# Antibody Fv swaps against a putative phage head-tail adaptor

A tryptophan on a beta strand, two positions from an arginine, marks the site studied on this putative SPP1-family phage head-tail adaptor from Rhizobiaceae. Structures and effects on binding are all computational predictions, not measurements.

Target: MRTDTIDPGRMTARMELERPVDTPDGQGGISRAFVSAGALWTLIEPRVALITERAGEKIEHLEHDVWIRHRTDVSVGMRFRKGARLLAILSAFDPDESRRYLVCRCRETLR

Starting Fv: VH: QVQLVQSGSELKKPGASVRISCKASGYTFTDYTINWVRQAPGQGLEWMGWINADTGKLTYAQAFTGRFVFSLDTSVNTAYLQINSLEAGDTAVYYCARDDQKGNEYEEYWGQGTLVTVSS VL: QSALTQPPSASGSPGQSVTISCTGTSSDDVFWAFVSWYQQHPGSAPKLIIYEVDERPSGVPDRFSGSKSGNTASLTVSGLQAEDEADYYCSSLTRSLDDVFGGGTKLTVL

The predicted pose of the binder on its target:
Amino acid sequence: MRTDTIDPGRMTARMELERPVDTPDGQGGISRAFVSAGALWTLIEPRVALITERAGEKIEHLEHDVWIRHRTDVSVGMRFRKGARLLAILSAFDPDESRRYLVCRCRETLR
Amino acid sequence: QVQLVQSGSELKKPGASVRISCKASGYTFTDYTINWVRQAPGQGLEWMGWINADTGKLTYAQAFTGRFVFSLDTSVNTAYLQINSLEAGDTAVYYCARDDQKGNEYEEYWGQGTLVTVSS
Amino acid sequence: QSALTQPPSASGSPGQSVTISCTGTSSDDVFWAFVSWYQQHPGSAPKLIIYEVDERPSGVPDRFSGSKSGNTASLTVSGLQAEDEADYYCSSLTRSLDDVFGGGTKLTVL
Repeated sequence: MRTDTIDPGRMTARMELERPVDTPDGQGGISRAFVSAGALWTLIEPRVALITERAGEKIEHLEHDVWIRHRTDVSVGMRFRKGARLLAILSAFDPDESRRYLVCRCRETLR
Repeated sequence: QVQLVQSGSELKKPGASVRISCKASGYTFTDYTINWVRQAPGQGLEWMGWINADTGKLTYAQAFTGRFVFSLDTSVNTAYLQINSLEAGDTAVYYCARDDQKGNEYEEYWGQGTLVTVSS
Repeated sequence: QSALTQPPSASGSPGQSVTISCTGTSSDDVFWAFVSWYQQHPGSAPKLIIYEVDERPSGVPDRFSGSKSGNTASLTVSGLQAEDEADYYCSSLTRSLDDVFGGGTKLTVL
């Protein structure tokens, strides 16, 4: 969408790319943590806000397209972090097949 | 390691054609995209477009549609730029370039450039 | 006409710092997350010195730094040395997914 004004949800941002790491918790299960895969500049384009309900609690989700320079180490299960904001990567694709950029479809859970 | 070696300089007359080669080594050629960049004497850099070495998909910058043709020969790991119906304004150094996008590290590799001189 | 405007020249004395600007004609036309800077000595191919606004490739001295604010990116070269005398180009991605270069800045070390 092209506008004459700044879209408040569309921004460039310095974000941390994170990779999940599962470790045994000593009780037969796992503990999931995230480790840094480095910080990078991103262009965040918001797409849609969704509200779901679980156990009587409303949960708001935002979906974003996050543009980054092309790289081969981005996969589903990773996330972008900026402070308390976490954007889970749901898919990634090369928008023009030039192998210069990736568009990551991300979901952010607010509540 | 990674190298892009271009063909030597060319002196041509208007109306002729030229084909510049860009031979890649030190990596899997089909994993990357080759960009072409022009620099006229004393001028700045101009992006000409790209060709995906796996699929052959390509794009030309608008100023370079028509007489400029990107192509590949993957059997010899080589990209080509052909310029048809040469004009004096085509006098320039032409570069091929490839980027390397590994996780946190990013590098670019450039050919040495090929000077094409178009003179009557 | 380039969508990125650079001053045509800049200069400084050895040991000083110089900042070269790169300004977009419209913020809608340039993706500032993808600004790169190139150094080019006479007779040589361009060399990438900054990518993604402020990242340095391996082997590039830390006296080269990048930043952005609004629709302007900046390259700062600190601790100037004679070897820094070169042409410097910014580049970025337009909304149409074309790469674009600035017009270049000739840096002279006095």

Numbering is sequential along each chain. Each candidate is built on and compared with the working design, the best so far.

Candidate 1 swaps heavy-chain Gln101 to Arg and Tyr106 to Phe. The glutamine packs against target His70, and the tyrosine stacks against and hydrogen-bonds to target Arg69. Computed binding is essentially unchanged, and the starting design stays. Phe106 loses steady contact, while Arg101 adds packing on target Arg71, perhaps offset by their like charges.

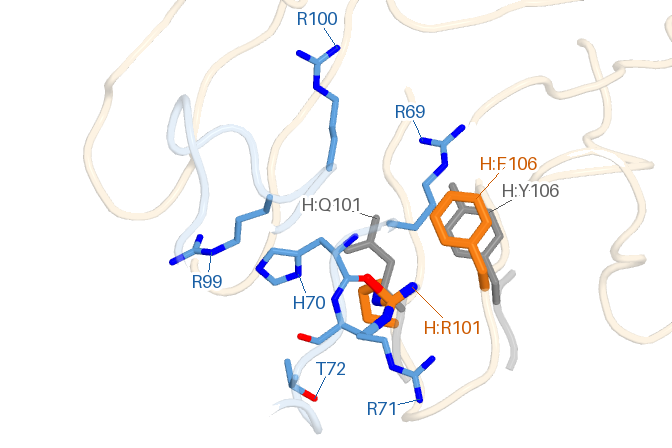
Heavy-chain Gln101 to Arg and Tyr106 to Phe near target Arg69, His70 and Arg71, with old side chains gray, new ones orange and target residues blue. Throughout, dashed lines are the polar contacts of just the one model drawn; some don't hold up in repeat predictions, and the text doesn't count them.

Candidate 2 swaps heavy-chain Thr30 to Ser, Thr33 to Glu and Tyr106 to Trp, plus light-chain Leu97 to Ser. On the target, Thr30 grazes Arg99, Thr33 hydrogen-bonds to the Ser98 backbone, Tyr106 holds Arg69, and Leu97 lies against Trp67 and Asp96. The set is predicted to impair binding and is dropped. No reliable pose emerges, so lost leucine packing is only one possible cause.

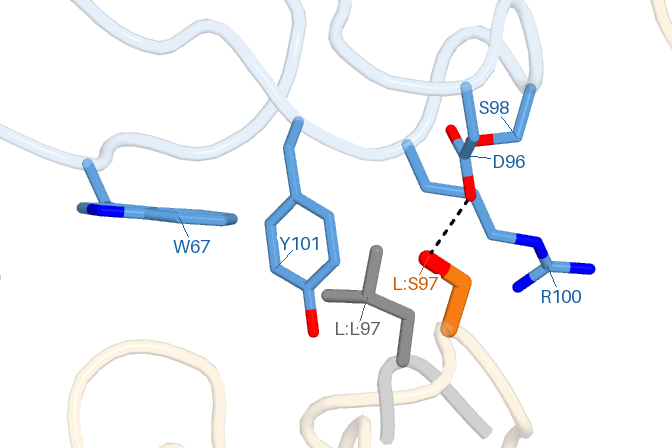
Light-chain Leu97 to Ser near target Trp67 and Asp96.

Candidate 3 swaps light-chain Ala33 to Ser and Phe34 to Glu. The alanine rests on target Trp41 and Thr42, the phenylalanine on target Trp67, Ile68, Arg69 and Tyr101. Computed binding goes down sharply, and both are discarded. The complex cannot be placed with confidence, but a carboxylate probably suits this largely aromatic patch poorly.

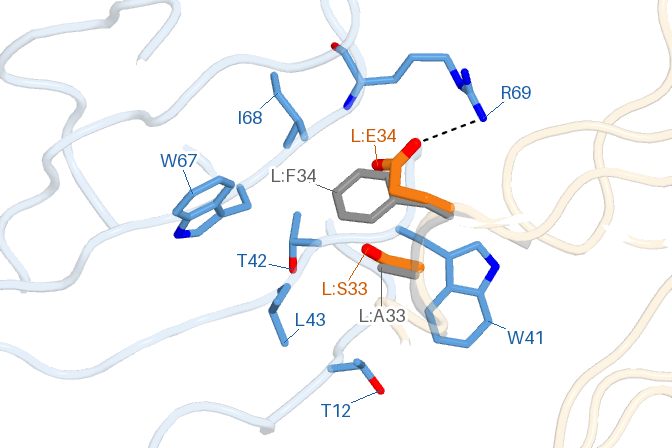
Light-chain Ala33 to Ser and Phe34 to Glu near target Trp41, Trp67 and Arg69.

Candidate 4 swaps heavy-chain Asp54 to Glu and light-chain Glu55 to Gln. The aspartate brushes target Arg99, and the glutamate forms a salt bridge with target Arg14. The pair is predicted to strengthen binding and enters the working design. Glu54 still only brushes Arg99, and Gln55 hydrogen-bonds to Arg14. Light-chain Asp54 trades its Arg14 salt bridge for packing on target Trp41, and light-chain Glu52 gains a backbone hydrogen bond to that tryptophan. Closer engagement of Trp41 may explain the gain.

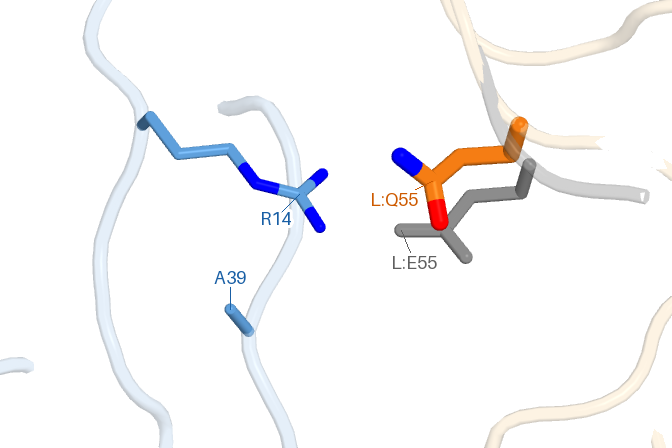
Light-chain Glu55 to Gln beside target Arg14.

Candidate 5 swaps heavy-chain Tyr106 to Leu, at target Arg69, and light-chain Asp28 to Glu, where there is no lasting contact. Computed binding holds level, and neither is kept. Leu106 packs on Arg69 without a hydrogen bond, and Glu28 stays clear. As in candidate 1, the tyrosine hydroxyl appears dispensable.

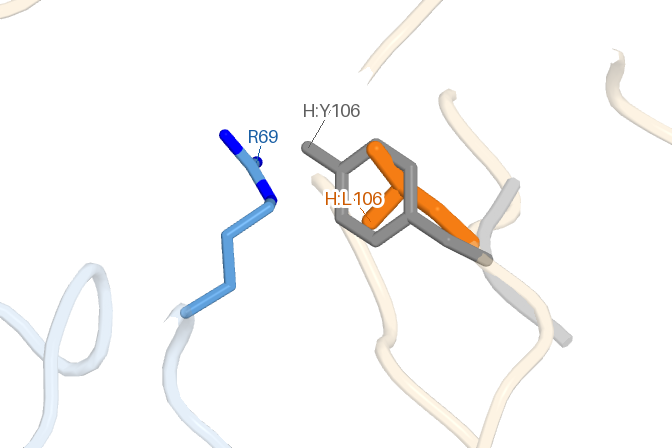
Heavy-chain Tyr106 to Leu beside target Arg69.

Candidate 6 swaps light-chain Glu52 to Arg and Leu97 to Phe. The glutamate pairs with target Arg69, and the leucine covers target Trp67 and Asp96. This candidate comes out far behind in the prediction and is set aside. There is no dependable pose to inspect. Charge repulsion at Arg69 is a plausible cause, though the bulkier Phe97 may contribute.

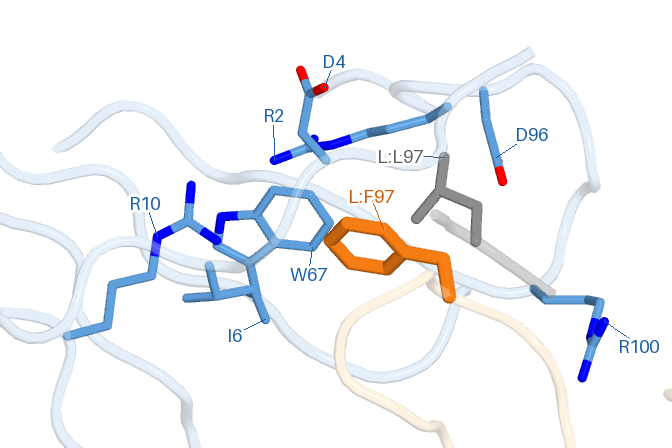
Light-chain Leu97 to Phe near target Trp67, Asp96 and Arg100.

Candidate 7 swaps heavy-chain Thr33 to Ser and light-chain Ser27 to Pro, Phe34 to Trp and Arg95 to Lys. On the target, Thr33 touches Ser98, Ser27 has no regular partner, Phe34 fills the aromatic patch, and Arg95 pairs with Glu45 near Arg10. The swaps are predicted to weaken binding and are dropped. Ser33 keeps the hydrogen bond but not the packing, Trp34 adds Arg69, and Lys95 disengages. Light-chain Asp54 also leaves target Trp41. These scattered losses may outweigh the larger ring's reach.

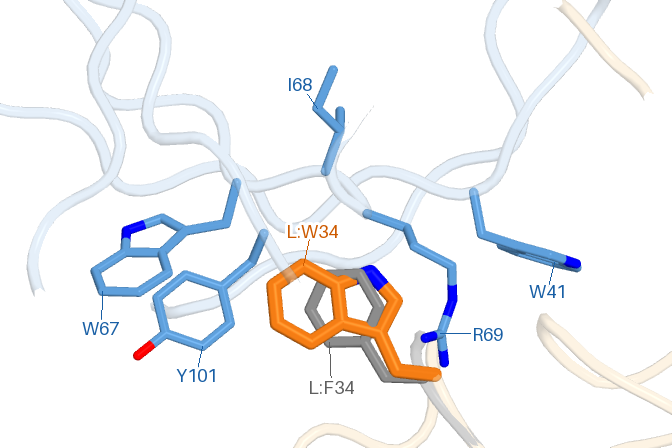
Light-chain Phe34 to Trp among target Trp67, Ile68, Arg69 and Tyr101.

Candidate 8 swaps heavy-chain Thr33 to Glu and light-chain Ser36 to Asn, Val53 to Ile and Asp99 to Asn. In that order, the old residues touch target Ser98, skim Arg69, pack on Trp41 and form a salt bridge with Arg100. Predicted binding is about the same, so the working design stands. Glu33 makes only glancing contacts and Ile53 stays on Trp41. Asn36 and Asn99 hydrogen-bond to target Arg69 and Tyr101, possibly offsetting the lost contacts.

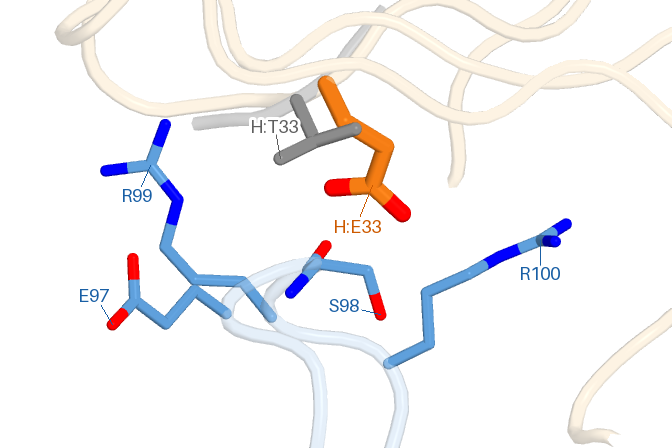
Heavy-chain Thr33 to Glu near target Ser98, Arg99 and Arg100.

Candidate 9 swaps heavy-chain Asn52 to Val and light-chain Leu97 to His. The asparagine hydrogen-bonds to the target Glu97 backbone, and the leucine spans target Trp67 and Asp96. Computed binding goes down, and neither is retained. Val52 packs on target Ser98 but cannot make that hydrogen bond, and His97 keeps Trp67 but loses Asp96. Heavy-chain Trp50 and Lys57 slip off Glu97, suggesting a looser hold on this target loop.

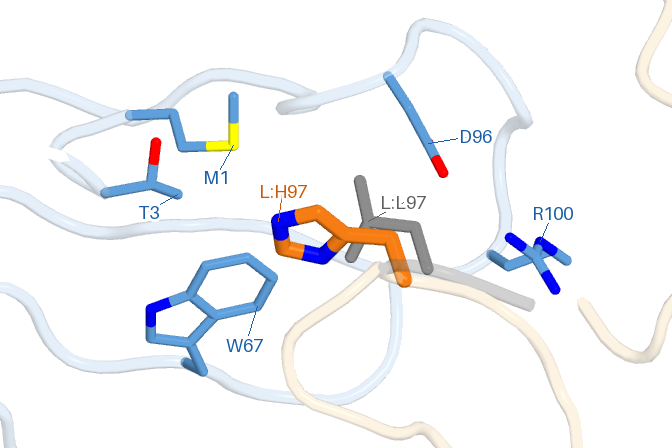
Light-chain Leu97 to His near target Trp67, Asp96 and Arg100.

Candidate 10 swaps heavy-chain Asp99 to Tyr and light-chain Val53 to Ile. The aspartate grazes target Arg69 and Arg99, and the valine sits on target Trp41. The pair is predicted to improve binding and is carried forward. Tyr99 just reaches target Arg100, Ile53 remains on Trp41, and light-chain Lys68 loses its packing. These contacts do not explain the gain.

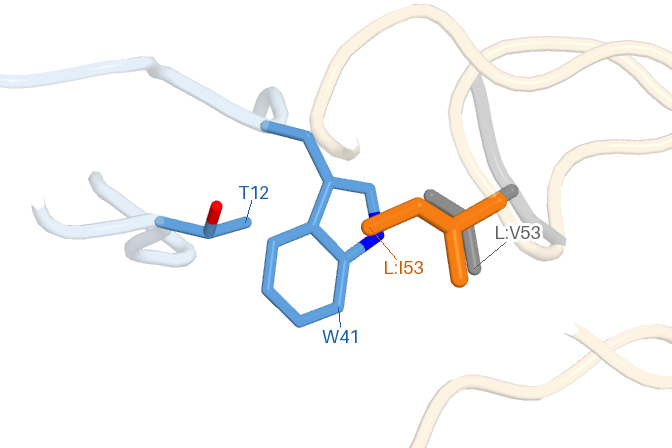
Light-chain Val53 to Ile beside target Trp41 and Thr12.

Candidate 11 swaps heavy-chain Asn35 to Asp and Gln101 to His, plus light-chain Asp98 to Gln and Asp99 to Trp. On the target, Asn35 and Asp98 skim Arg100, Gln101 packs on His70 and Arg71, and Asp99 bonds to Arg100 and Tyr101. It comes out ahead in the prediction and becomes the working design. Asp35 takes over the Arg100 salt bridge, Trp99 packs on Arg100 and Tyr101, and Gln98 loses contact. His101 and heavy-chain Lys102 form backbone hydrogen bonds along target His70 to Thr72. Both networks plausibly help, though no swap is isolated.

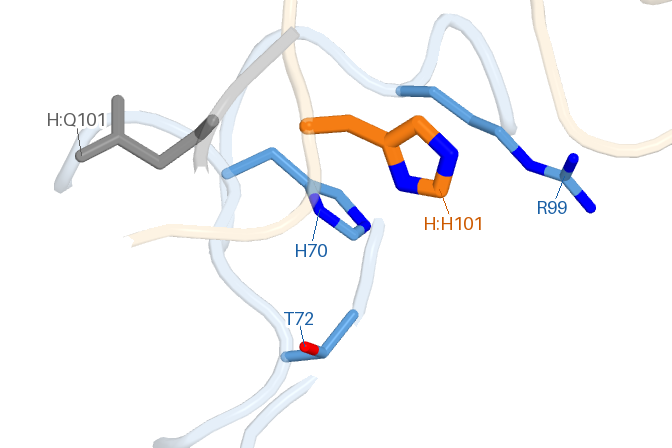
Heavy-chain Gln101 to His near target His70, Thr72 and Arg99, with the old binder laid onto the new pose.

Candidate 12 swaps heavy-chain Lys102 to Gln and light-chain Leu97 to Tyr. The lysine makes two backbone hydrogen bonds with target Thr72, and the leucine now touches target Trp67 and Tyr101. The pair is predicted to impair binding and is discarded. Gln102 keeps one bond, while Tyr97 retains both partners. The lost bond or the ring's bulk may be responsible.

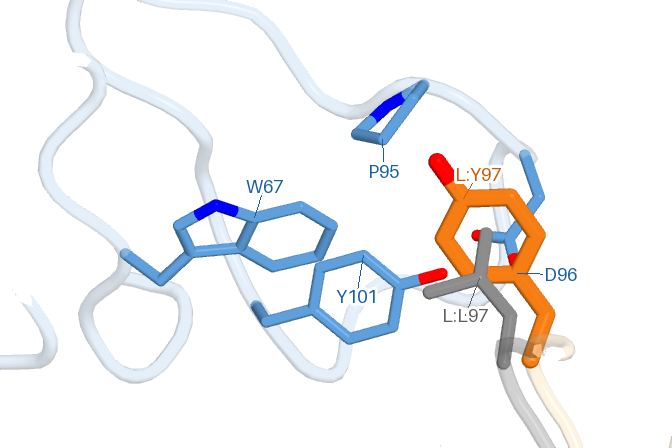
Light-chain Leu97 to Tyr beside target Trp67 and Tyr101.

Candidate 13 swaps heavy-chain Asn52 to Asp and His101 to Tyr. The asparagine holds the target Glu97 backbone, and the histidine engages target His70, Arg71 and Arg99. Computed binding goes down steeply, and both are dropped. Asp52 turns to a salt bridge with Arg99, Tyr101 only grazes target Arg69 and His70, and heavy-chain Lys102 loses a bond to target Thr72. The larger ring may disrupt the backbone pairing.

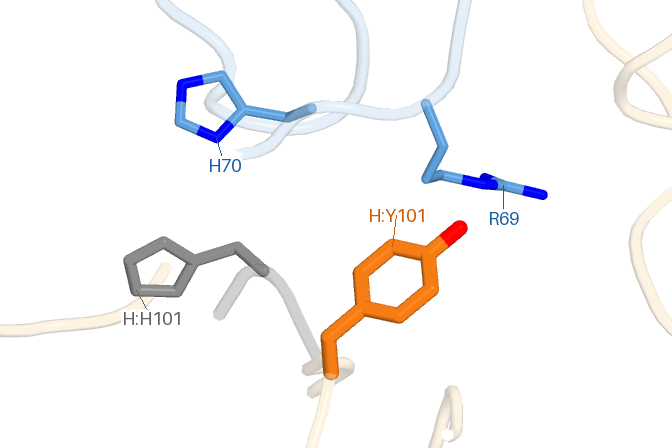
Heavy-chain His101 to Tyr near target Arg69 and His70, with the old binder laid onto the new pose.

Candidate 14 swaps heavy-chain Asn52 to Asp, at the target Glu97 backbone, and Gly103 to Ser, where the glycine brushes target Arg71. It comes out behind in the prediction and is not kept. Ser103 gains a backbone hydrogen bond to target Arg69, and Asp52 again pairs with target Arg99, while heavy-chain Thr33 releases target Ser98. The salt bridge seems a poor substitute for the asparagine's hydrogen bond.

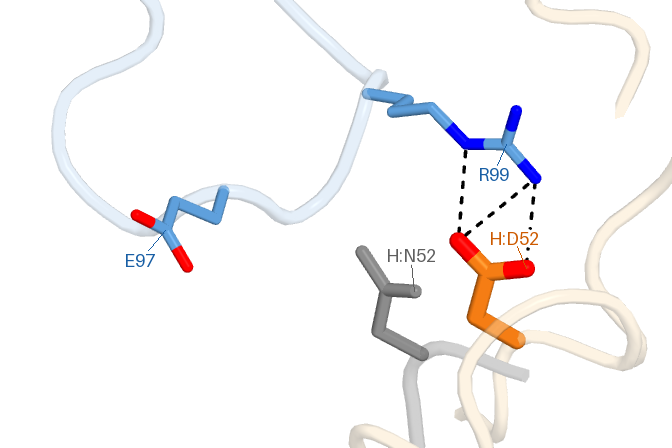
Heavy-chain Asn52 to Asp near target Glu97 and Arg99.

Candidate 15 swaps light-chain Phe31 to Ser and Ile53 to Val. The phenylalanine covers target Arg10, Leu43 and Trp67, and the isoleucine lies on target Trp41. The pair is predicted to weaken binding greatly and is dropped. Ser31 scarcely reaches Leu43, and Val53 stays on Trp41, although light-chain Glu52 and Asp54 lose contacts there. Since valine served in earlier designs, the missing ring is the likelier cause.

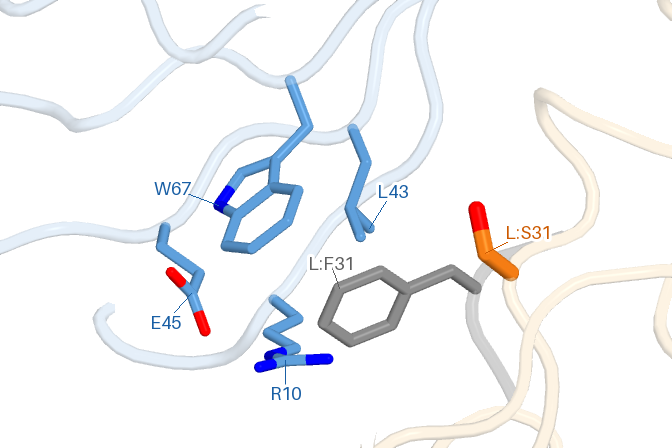
Light-chain Phe31 to Ser near target Arg10, Leu43 and Trp67.

The best design is candidate 11, which includes the swaps of candidates 4 and 10. Its interface is modelled with confidence, and it comes out far ahead of the start in the prediction.

Final Fv: VH: QVQLVQSGSELKKPGASVRISCKASGYTFTDYTIDWVRQAPGQGLEWMGWINAETGKLTYAQAFTGRFVFSLDTSVNTAYLQINSLEAGDTAVYYCARYDHKGNEYEEYWGQGTLVTVSS VL: QSALTQPPSASGSPGQSVTISCTGTSSDDVFWAFVSWYQQHPGSAPKLIIYEIDQRPSGVPDRFSGSKSGNTASLTVSGLQAEDEADYYCSSLTRSLQWVFGGGTKLTVL

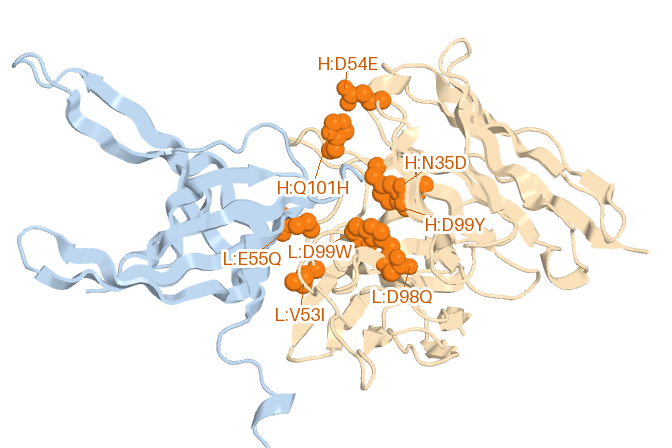
The final complex, with target pale blue, binder pale orange and side chains that differ from the start as orange spheres.

The predictions favor nonpolar cover for target Trp41, Leu43, Trp67 and Tyr101: light-chain rings at 31, 34 and 99, leucine at 97 and a branched aliphatic residue at 53. They favor carboxylates at light-chain 52 and heavy-chain 35, facing target Arg69 and Arg100, whereas a neutral amide at light-chain 55 suffices for target Arg14. The target's loops appear to want backbone hydrogen bonds, from heavy-chain Asn52 to Glu97 and from heavy-chain His101 and Lys102 along His70 to Thr72. Although every swap is tested in combination, the predictions argue against polar replacements at light-chain 31 and 34, a positive charge at light-chain 52, tyrosine at heavy-chain 101, and replacing heavy-chain Asn52 or light-chain Leu97.